Designing a minibinder against a tyrosine kinase domain

How can a small protein grip a surface where positive charges sit beside aromatic rings and exposed backbone? Arginine and lysine offer charged tips but also hydrocarbon stems, so a binder can meet them with either polar or nonpolar groups. That is the problem posed by our target, part of a bilaterian non-specific protein-tyrosine kinase. All structures and effects here come from computer modelling, and none is measured.

Target sequence: MKMFPDSGWYFRKIKRIEAEKKLLLPENEHGAFLIRDSESRHNDYSLSVRDGDTVKHYRIRQLDEGGFFIARRTTFRTLQELVEHYSKDSDGLCVNLCKPCVQKSLFRCATPPFS

Starting binder, 87 residues: QNFLSPEEFRKIALKMVIMVANGEGASPEERLKELERIAKNSSRMRRIYESVKKEFKGGSSKILFEALKKVLEENGFKFNPKQYDIQ

Structure prediction before any mutation:
């Protein structure tokens, strides 16, 4: 079975605070982003994006009939279309989506070496 | 120059609206501070930020959103609040 086209930005169930730690790692840059499952709402997602030395989070809602949005003014049929839109134009986000968050070093992100 | 075209004004105003309405996880006070950051490079937008700060007396994100909406509308940015999913 082929994987989806390499999106690289869907991180599934990682928590908000884990997303922040990953995005702030030195291998990521301004505009690095990921989409994760919402901690609070079934079938919703969250967008996390690096803005300088901070991370911004936006709720991605899903319509009952399908489709996704951050603000209802602009809806998308898929998360991929949402990512493509906000990569071309921030369109109300504080920063454009640039590169997906790097996934190379899961060991480093899963267990901090100190504390 | 620091002139904002109408399109630039609308883009910055939209960043403010979406941060307040659709941001995740930040307190209303933290969102207000983000409005200052969003406004930092434009004197027009800094004046809007200061007006929102004066208008917002504390409370919920919904109250902050209403303060922002009032100030933005007074400054020529009208929007449909139903297009932003406020709790």
């Amino acid at each position: 079975m082929k994987m989806f086209p390499d999106s690289g930005w869907y991180f599934r169930k990682i928590k908000r605070i884990e997303a922040e730690k990953k995005l702030l790692l030195p291998e990521n840059e301004h505009g690095a982003f990921l989409i994760r499952d919402s901690e609070s709402r079934h079938n919703d997602y969250s967008l996390s994006v690096r803005d300088g030395d901070t991370v911004k989070h936006y709720r991605i809602r899903q319509l009952d009939e399908g489709g996704f949005f951050i603000a209802r003014r602009t809806t998308f049929r898929t998360l991929q279309e949402l990512v493509e839109h906000y990569s071309k134009d921030s369109d109300g986000l504080c920063v454009n989506l640039c590169k997906p968050c790097v996934q190379k070093s899961l060991f480093r992100c899963a267990t901090p070496p100190f504390s | 120059q620091n002139f904002l075209s109408p399109e630039e004004f609308r883009k910055i105003a939209l960043k403010m609206v979406i941060m307040v309405a659709n941001g995740e996880g930040a307190s209303p006070e933290e969102r207000l501070k983000e409005l200052e950051r969003i406004a930092k490079n434009s004197s027009r937008m800094r004046r809007i930020y200061e007006s929102v700060k004066k208008e917002f007396k504390g409370g919920s994100s919904k109250i902050l959103f209403e303060a922002l909406k009032k100030v933005l509308e007074e400054n020529g940015f009208k929007f449909n609040p139903k297009q932003y999913d406020i709790q």

The binder's first helix lies against target Y58, A71 and G92. The following loop reaches target R36, and the tail runs past target R72 and R73. Each mutant is made from, and compared with, the template, meaning the best design so far.

Consider E24G with Y84K. Does this pair raise, lower or preserve binding? Prediction: it lowers it greatly. In the template, E24 forms a salt bridge with target R36 and hydrogen bonds with R16, S46 and H57, while Y84 rests on target A71 and R73. Glycine cannot bridge charges, and lysine would bring a positive charge near an arginine. Either could matter, but the mutant has no reliable modelled pose.

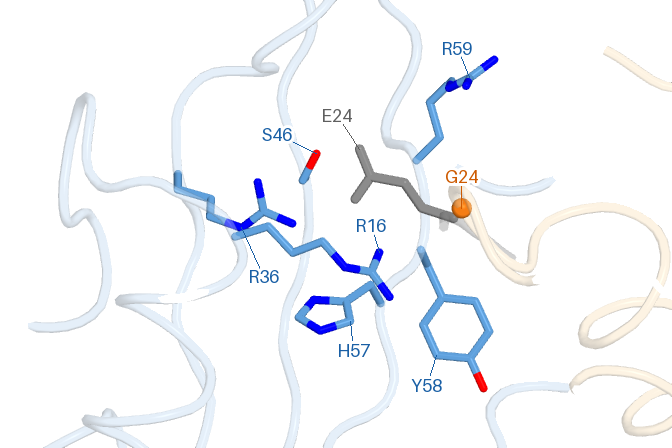
E24G laid onto the template's pose near target R36 and S46, with the old side chain gray, the new one orange and target residues blue. Here and below, any dashes link polar atoms that lie close in one sampled model; a bond that most other predictions lack is treated as absent in the text.

Should A26K with Q83M count as a downgrade? Prediction: yes, a large one. Binder A26 only grazes target R16, whereas Q83 bonds through its backbone to target R72 and R73. The model cannot place this mutant with confidence. Repulsion between the new lysine and R16 is plausible, but the two mutations cannot be separated.

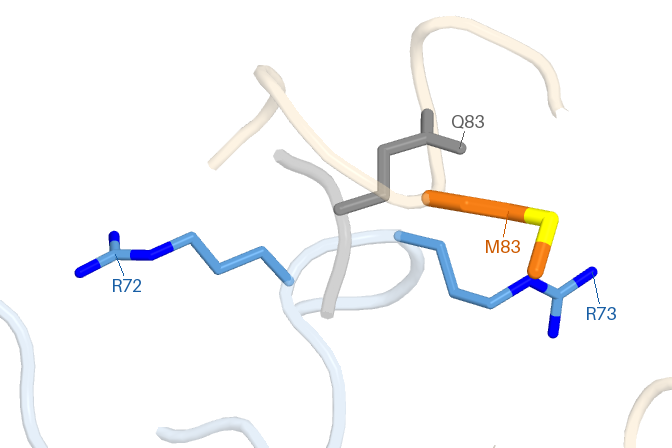
Q83M laid onto the template's pose beside target R72 and R73.

Will K15Y with Y84V let the binder engage more strongly? Prediction: no, less strongly. Y15 keeps the lysine's contacts with target G92 and C94 and adds L93. V84, however, makes no lasting contact where tyrosine met target A71 and R73, and binder N22 and I38 lose some packing. These losses may outweigh the gain.

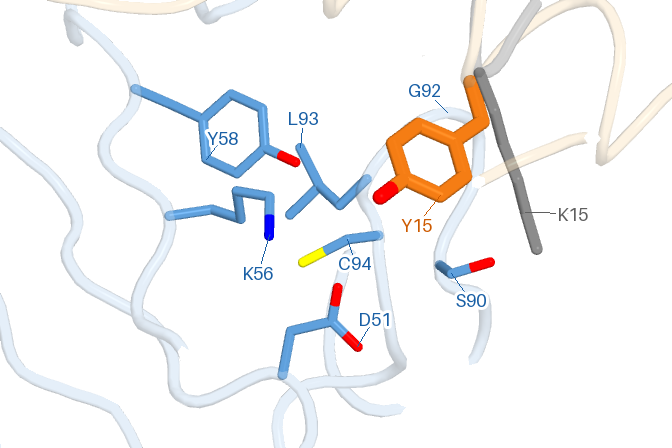
K15Y beside target G92, L93 and C94.

Imagine a binder differing only by I18Q. How would its affinity compare? Prediction: much lower. I18 sits among target Y58, A71 and G92, and with glutamine no dependable pose emerges. A polar amide probably pays too much to shed its water in this largely nonpolar spot.

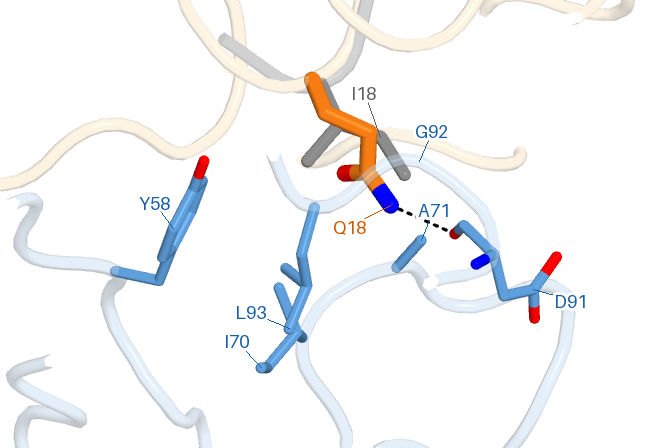
I18Q among target Y58, A71 and G92.

Consider Q83L. What does it do to binding? Prediction: it raises it. Leucine keeps the backbone hydrogen bond to target R72 and the packing on R73, though the backbone bond to R73 disappears. The contacts alone do not explain the gain, but leucine may suit the arginine's hydrocarbon stem. This mutant becomes the template.

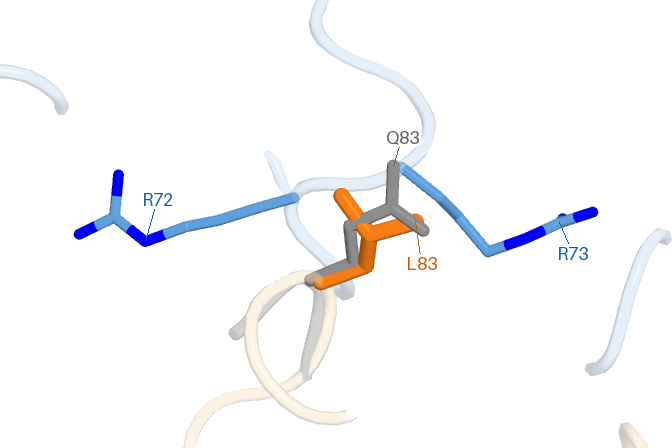
Q83L beside target R72 and R73.

Is N22G a step down? Prediction: yes, a plain one. Glycine retains the backbone bond to target R59 but gives up the hydrogen bond to the target's I70 backbone and the packing on I70 and A71. A side chain seems useful here, and glycine may also loosen the helix.

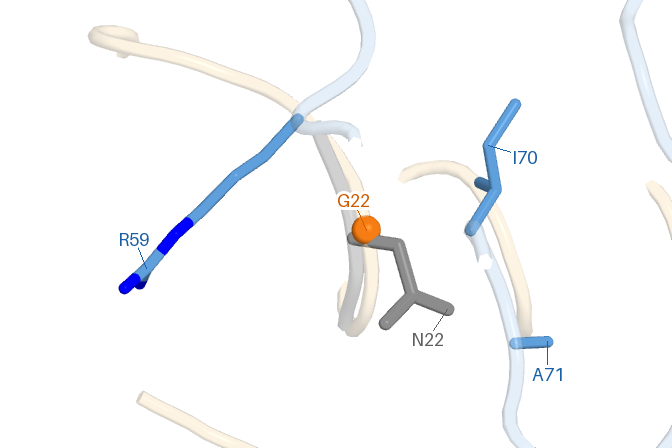
N22G near target R59, I70 and A71.

Will L14Q with A26F tighten the interaction? Prediction: no, it weakens it. L14 packs against target R73 and G92, but glutamine keeps only G92. Position 26 trades a faint touch on target R16 for one on V55, and binder E24 loses its backbone bond to R16. Either mutation could be responsible.

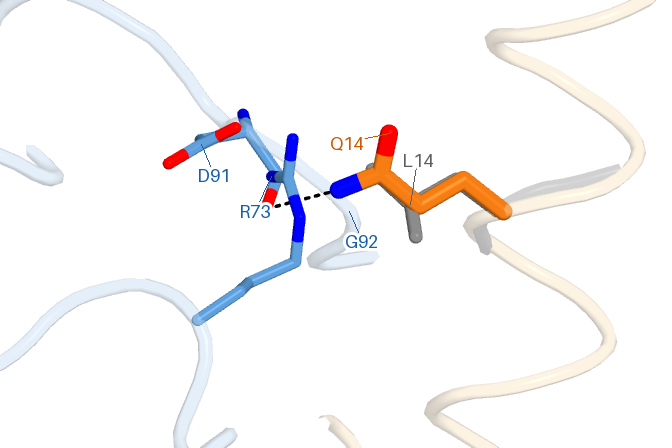
L14Q near target R73 and G92.

Suppose we introduce M19V and L83K. How would affinity compare? Prediction: lower than the template's. M19 lies on target K56 and Y58, while the shorter valine merely brushes C94, and binder N22 shifts away from target I70 and A71. K83 keeps leucine's contacts but brings positive charge to target R72 and R73. Both lost packing and repulsion may contribute.

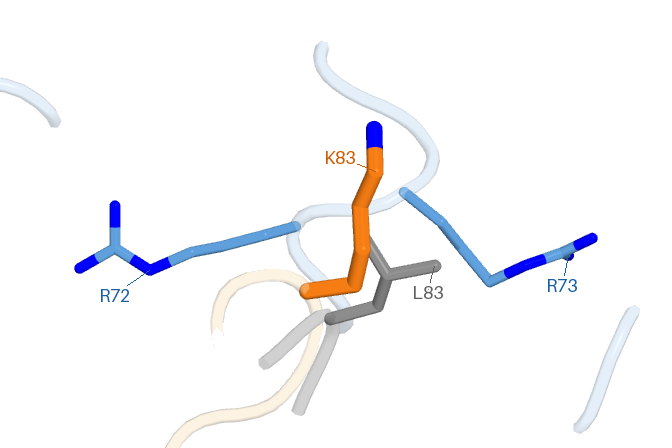
L83K beside target R72 and R73.

Consider Q87R. Does binding rise, fall or hold? Prediction: it holds about level. The glutamine scarcely meets target R59. Arginine approaches the like charges of target R41 and R61, while binder R37 gains a hydrogen bond to target T54. The effects may cancel, or the chain end may matter little. The template stays.

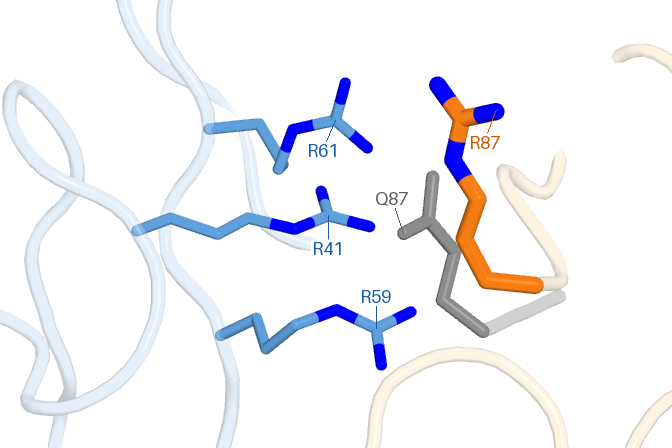
Q87R near target R41, R59 and R61.

Would L14I with M19R be a downgrade? Prediction: yes, a severe one. I14 only skims target R73 and G92, where leucine packed. R19 stays on target Y58 and bonds to the H57 backbone but leaves K56. The whole binder shifts, and its N22 loses contacts with target R59, I70 and A71. One new hydrogen bond appears to be poor compensation for a displaced helix.

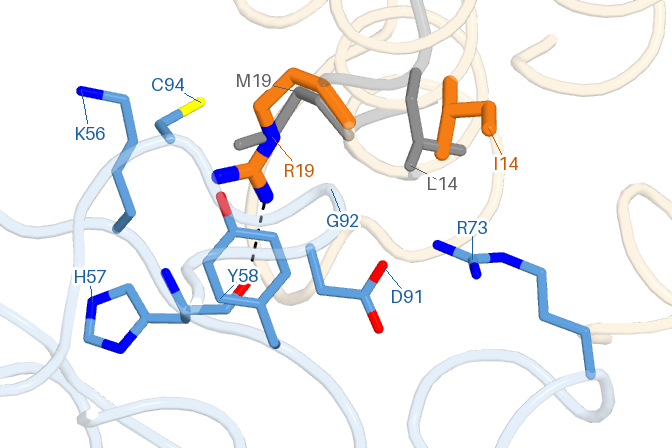
M19R and L14I with target K56, H57, Y58, R73 and G92.

Will K15R with N22S make the binder hold more strongly? Prediction: yes, more strongly. R15 lies on target G92 and C94, as lysine did. S22 lets go of target A71 but keeps the hydrogen bonds to R59 and I70, so a small hydroxyl seems able to replace the amide. Binder D85 also packs on target F69 and R72. Neither mutation can take sole credit, and both enter the template.

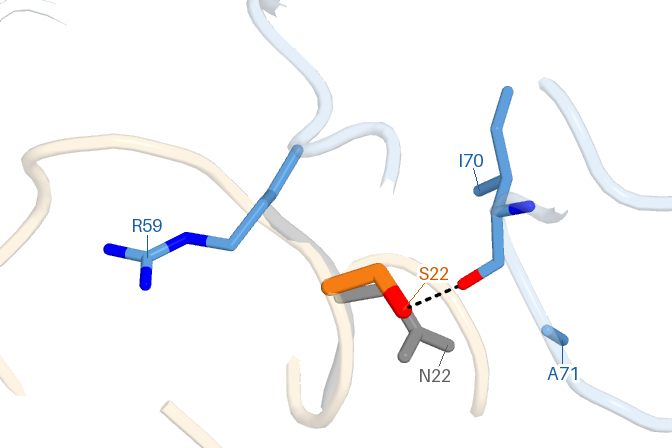
N22S near target R59, I70 and A71.

Picture the template with only Y84Q. How does its affinity compare? Prediction: it is lower. Tyrosine rests on target A71 and R73, whereas glutamine finds no stable partner. Binder L83 also loses its backbone bond to target R72, and binder D85 leaves target F69. The ring probably steadies this whole stretch of the tail.

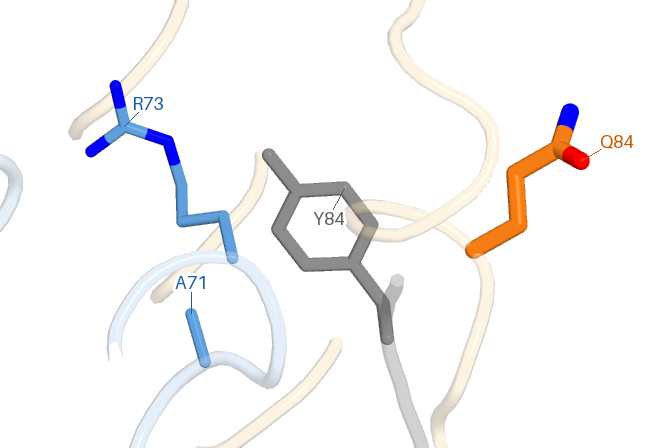
Y84Q near target A71 and R73.

Consider L14E with E24Y. Which way does binding move? Prediction: sharply down. E14 swaps packing for a salt bridge with target R73, while binder Y84 loses its hold on R73 and A71. Y24 bonds to target S38 and keeps backbone bonds to R16 and H57, but forfeits glutamate's salt bridges with R16 and R36. A neutral ring probably serves this positive pocket poorly, though the disturbed tail may share the blame.

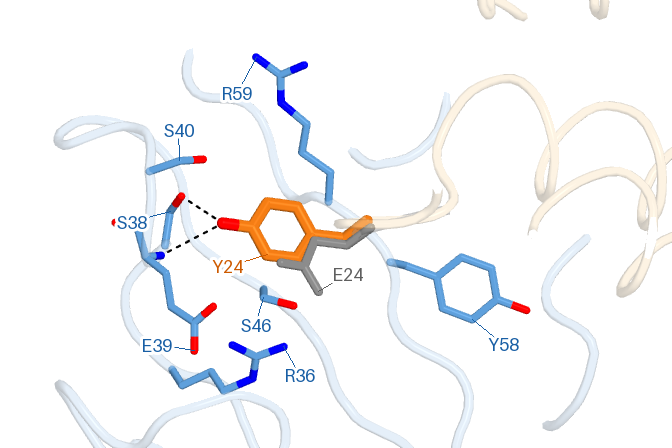
E24Y among target R36, S38, S46 and R59.

Is I18Y with K82L a step backward? Prediction: yes, it is. Y18 reaches target I70, R73 and L93 and makes hydrogen bonds to R73 and the D91 backbone, but abandons Y58. Position 82 hardly meets target R72 either way. Binder D85 leaves target F69, and binder R10 nears the like charge of target R73. The larger ring may crowd the site despite its extra contacts.

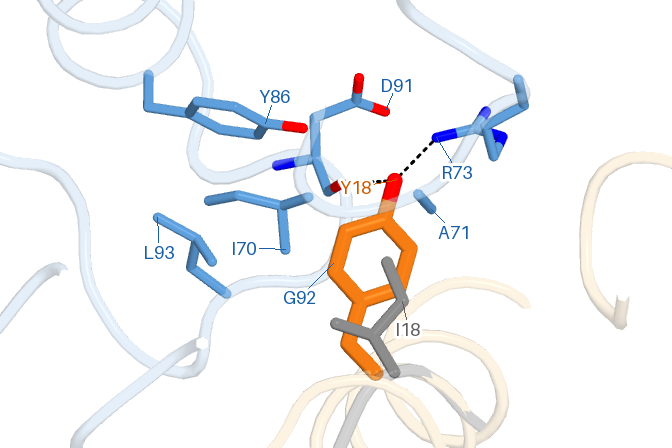
I18Y among target I70, A71, R73, D91 and L93.

Will R15Q with G23S strengthen the interaction? Prediction: yes, it will. Q15 keeps the packing on target G92 and C94 and adds L93, with a hydrogen bond to that residue's backbone. S23 lightly touches target R59 as well as the H57 that glycine grazed. The new bond and reduced positive charge are plausible reasons, though serine's share is unknown. Both mutations join the template.

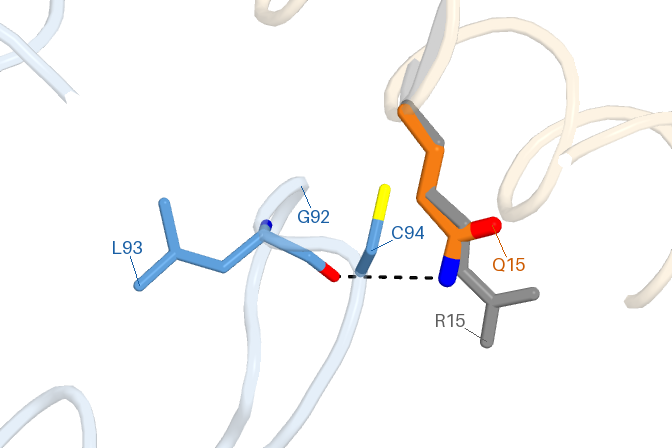
R15Q beside target G92, L93 and C94.

Imagine changing only L83I. How would affinity compare? Prediction: far lower. Leucine packs on target R72 and R73 and makes a backbone bond to R72, while isoleucine just brushes R73. Binder Y84 loses target A71 and R73, and binder D85 loses target F69. Branching next to the backbone probably disturbs the shape the tail needs.

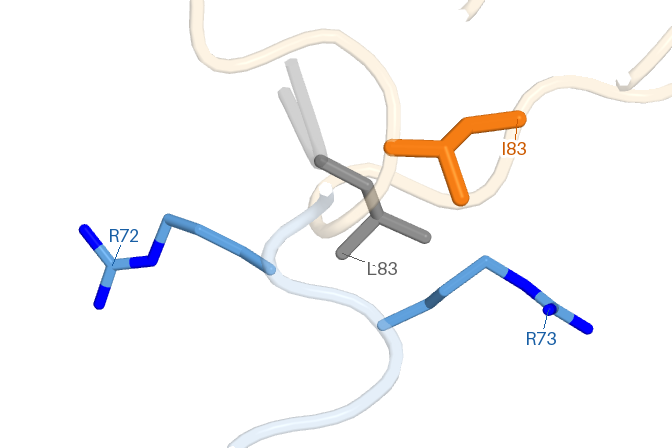
L83I beside target R72 and R73.

The best design overall carries K15Q, N22S, G23S and Q83L. It has a confidently modelled interface and is predicted to bind far better than the starting binder.

Final sequence: QNFLSPEEFRKIALQMVIMVASSEGASPEERLKELERIAKNSSRMRRIYESVKKEFKGGSSKILFEALKKVLEENGFKFNPKLYDIQ

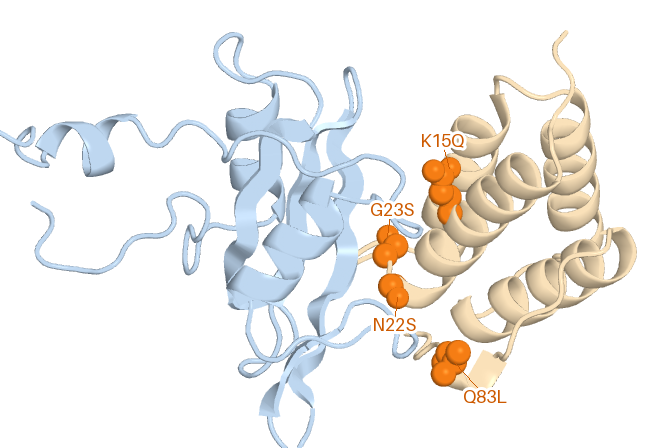
The final complex, with the target pale blue, the binder pale orange and side chains that differ from the start as orange spheres.

What, then, does this target want? Along the first helix, the predictions favor nonpolar side chains of the right shape: isoleucine at 18 against target Y58, A71 and G92 and, on evidence from paired mutations, leucine at 14 and methionine at 19. They also favor polar groups that reach exposed target backbone, with glutamine at 15 for L93 and serine at 22 for I70. Glutamate at 24 appears to suit target R16 and R36, although it is never changed alone. In the tail, they favor leucine at 83 and tyrosine at 84 against target R72, R73 and A71.

The predictions argue against glutamine or a bulky ring at 18, glycine at 22, isoleucine at 83, and losing the ring at 84 or the charge at 24. Added positive charge calls for caution, though it is tolerated at 87. Above all, they favor keeping the helix and tail seated together over gaining a new contact that displaces either.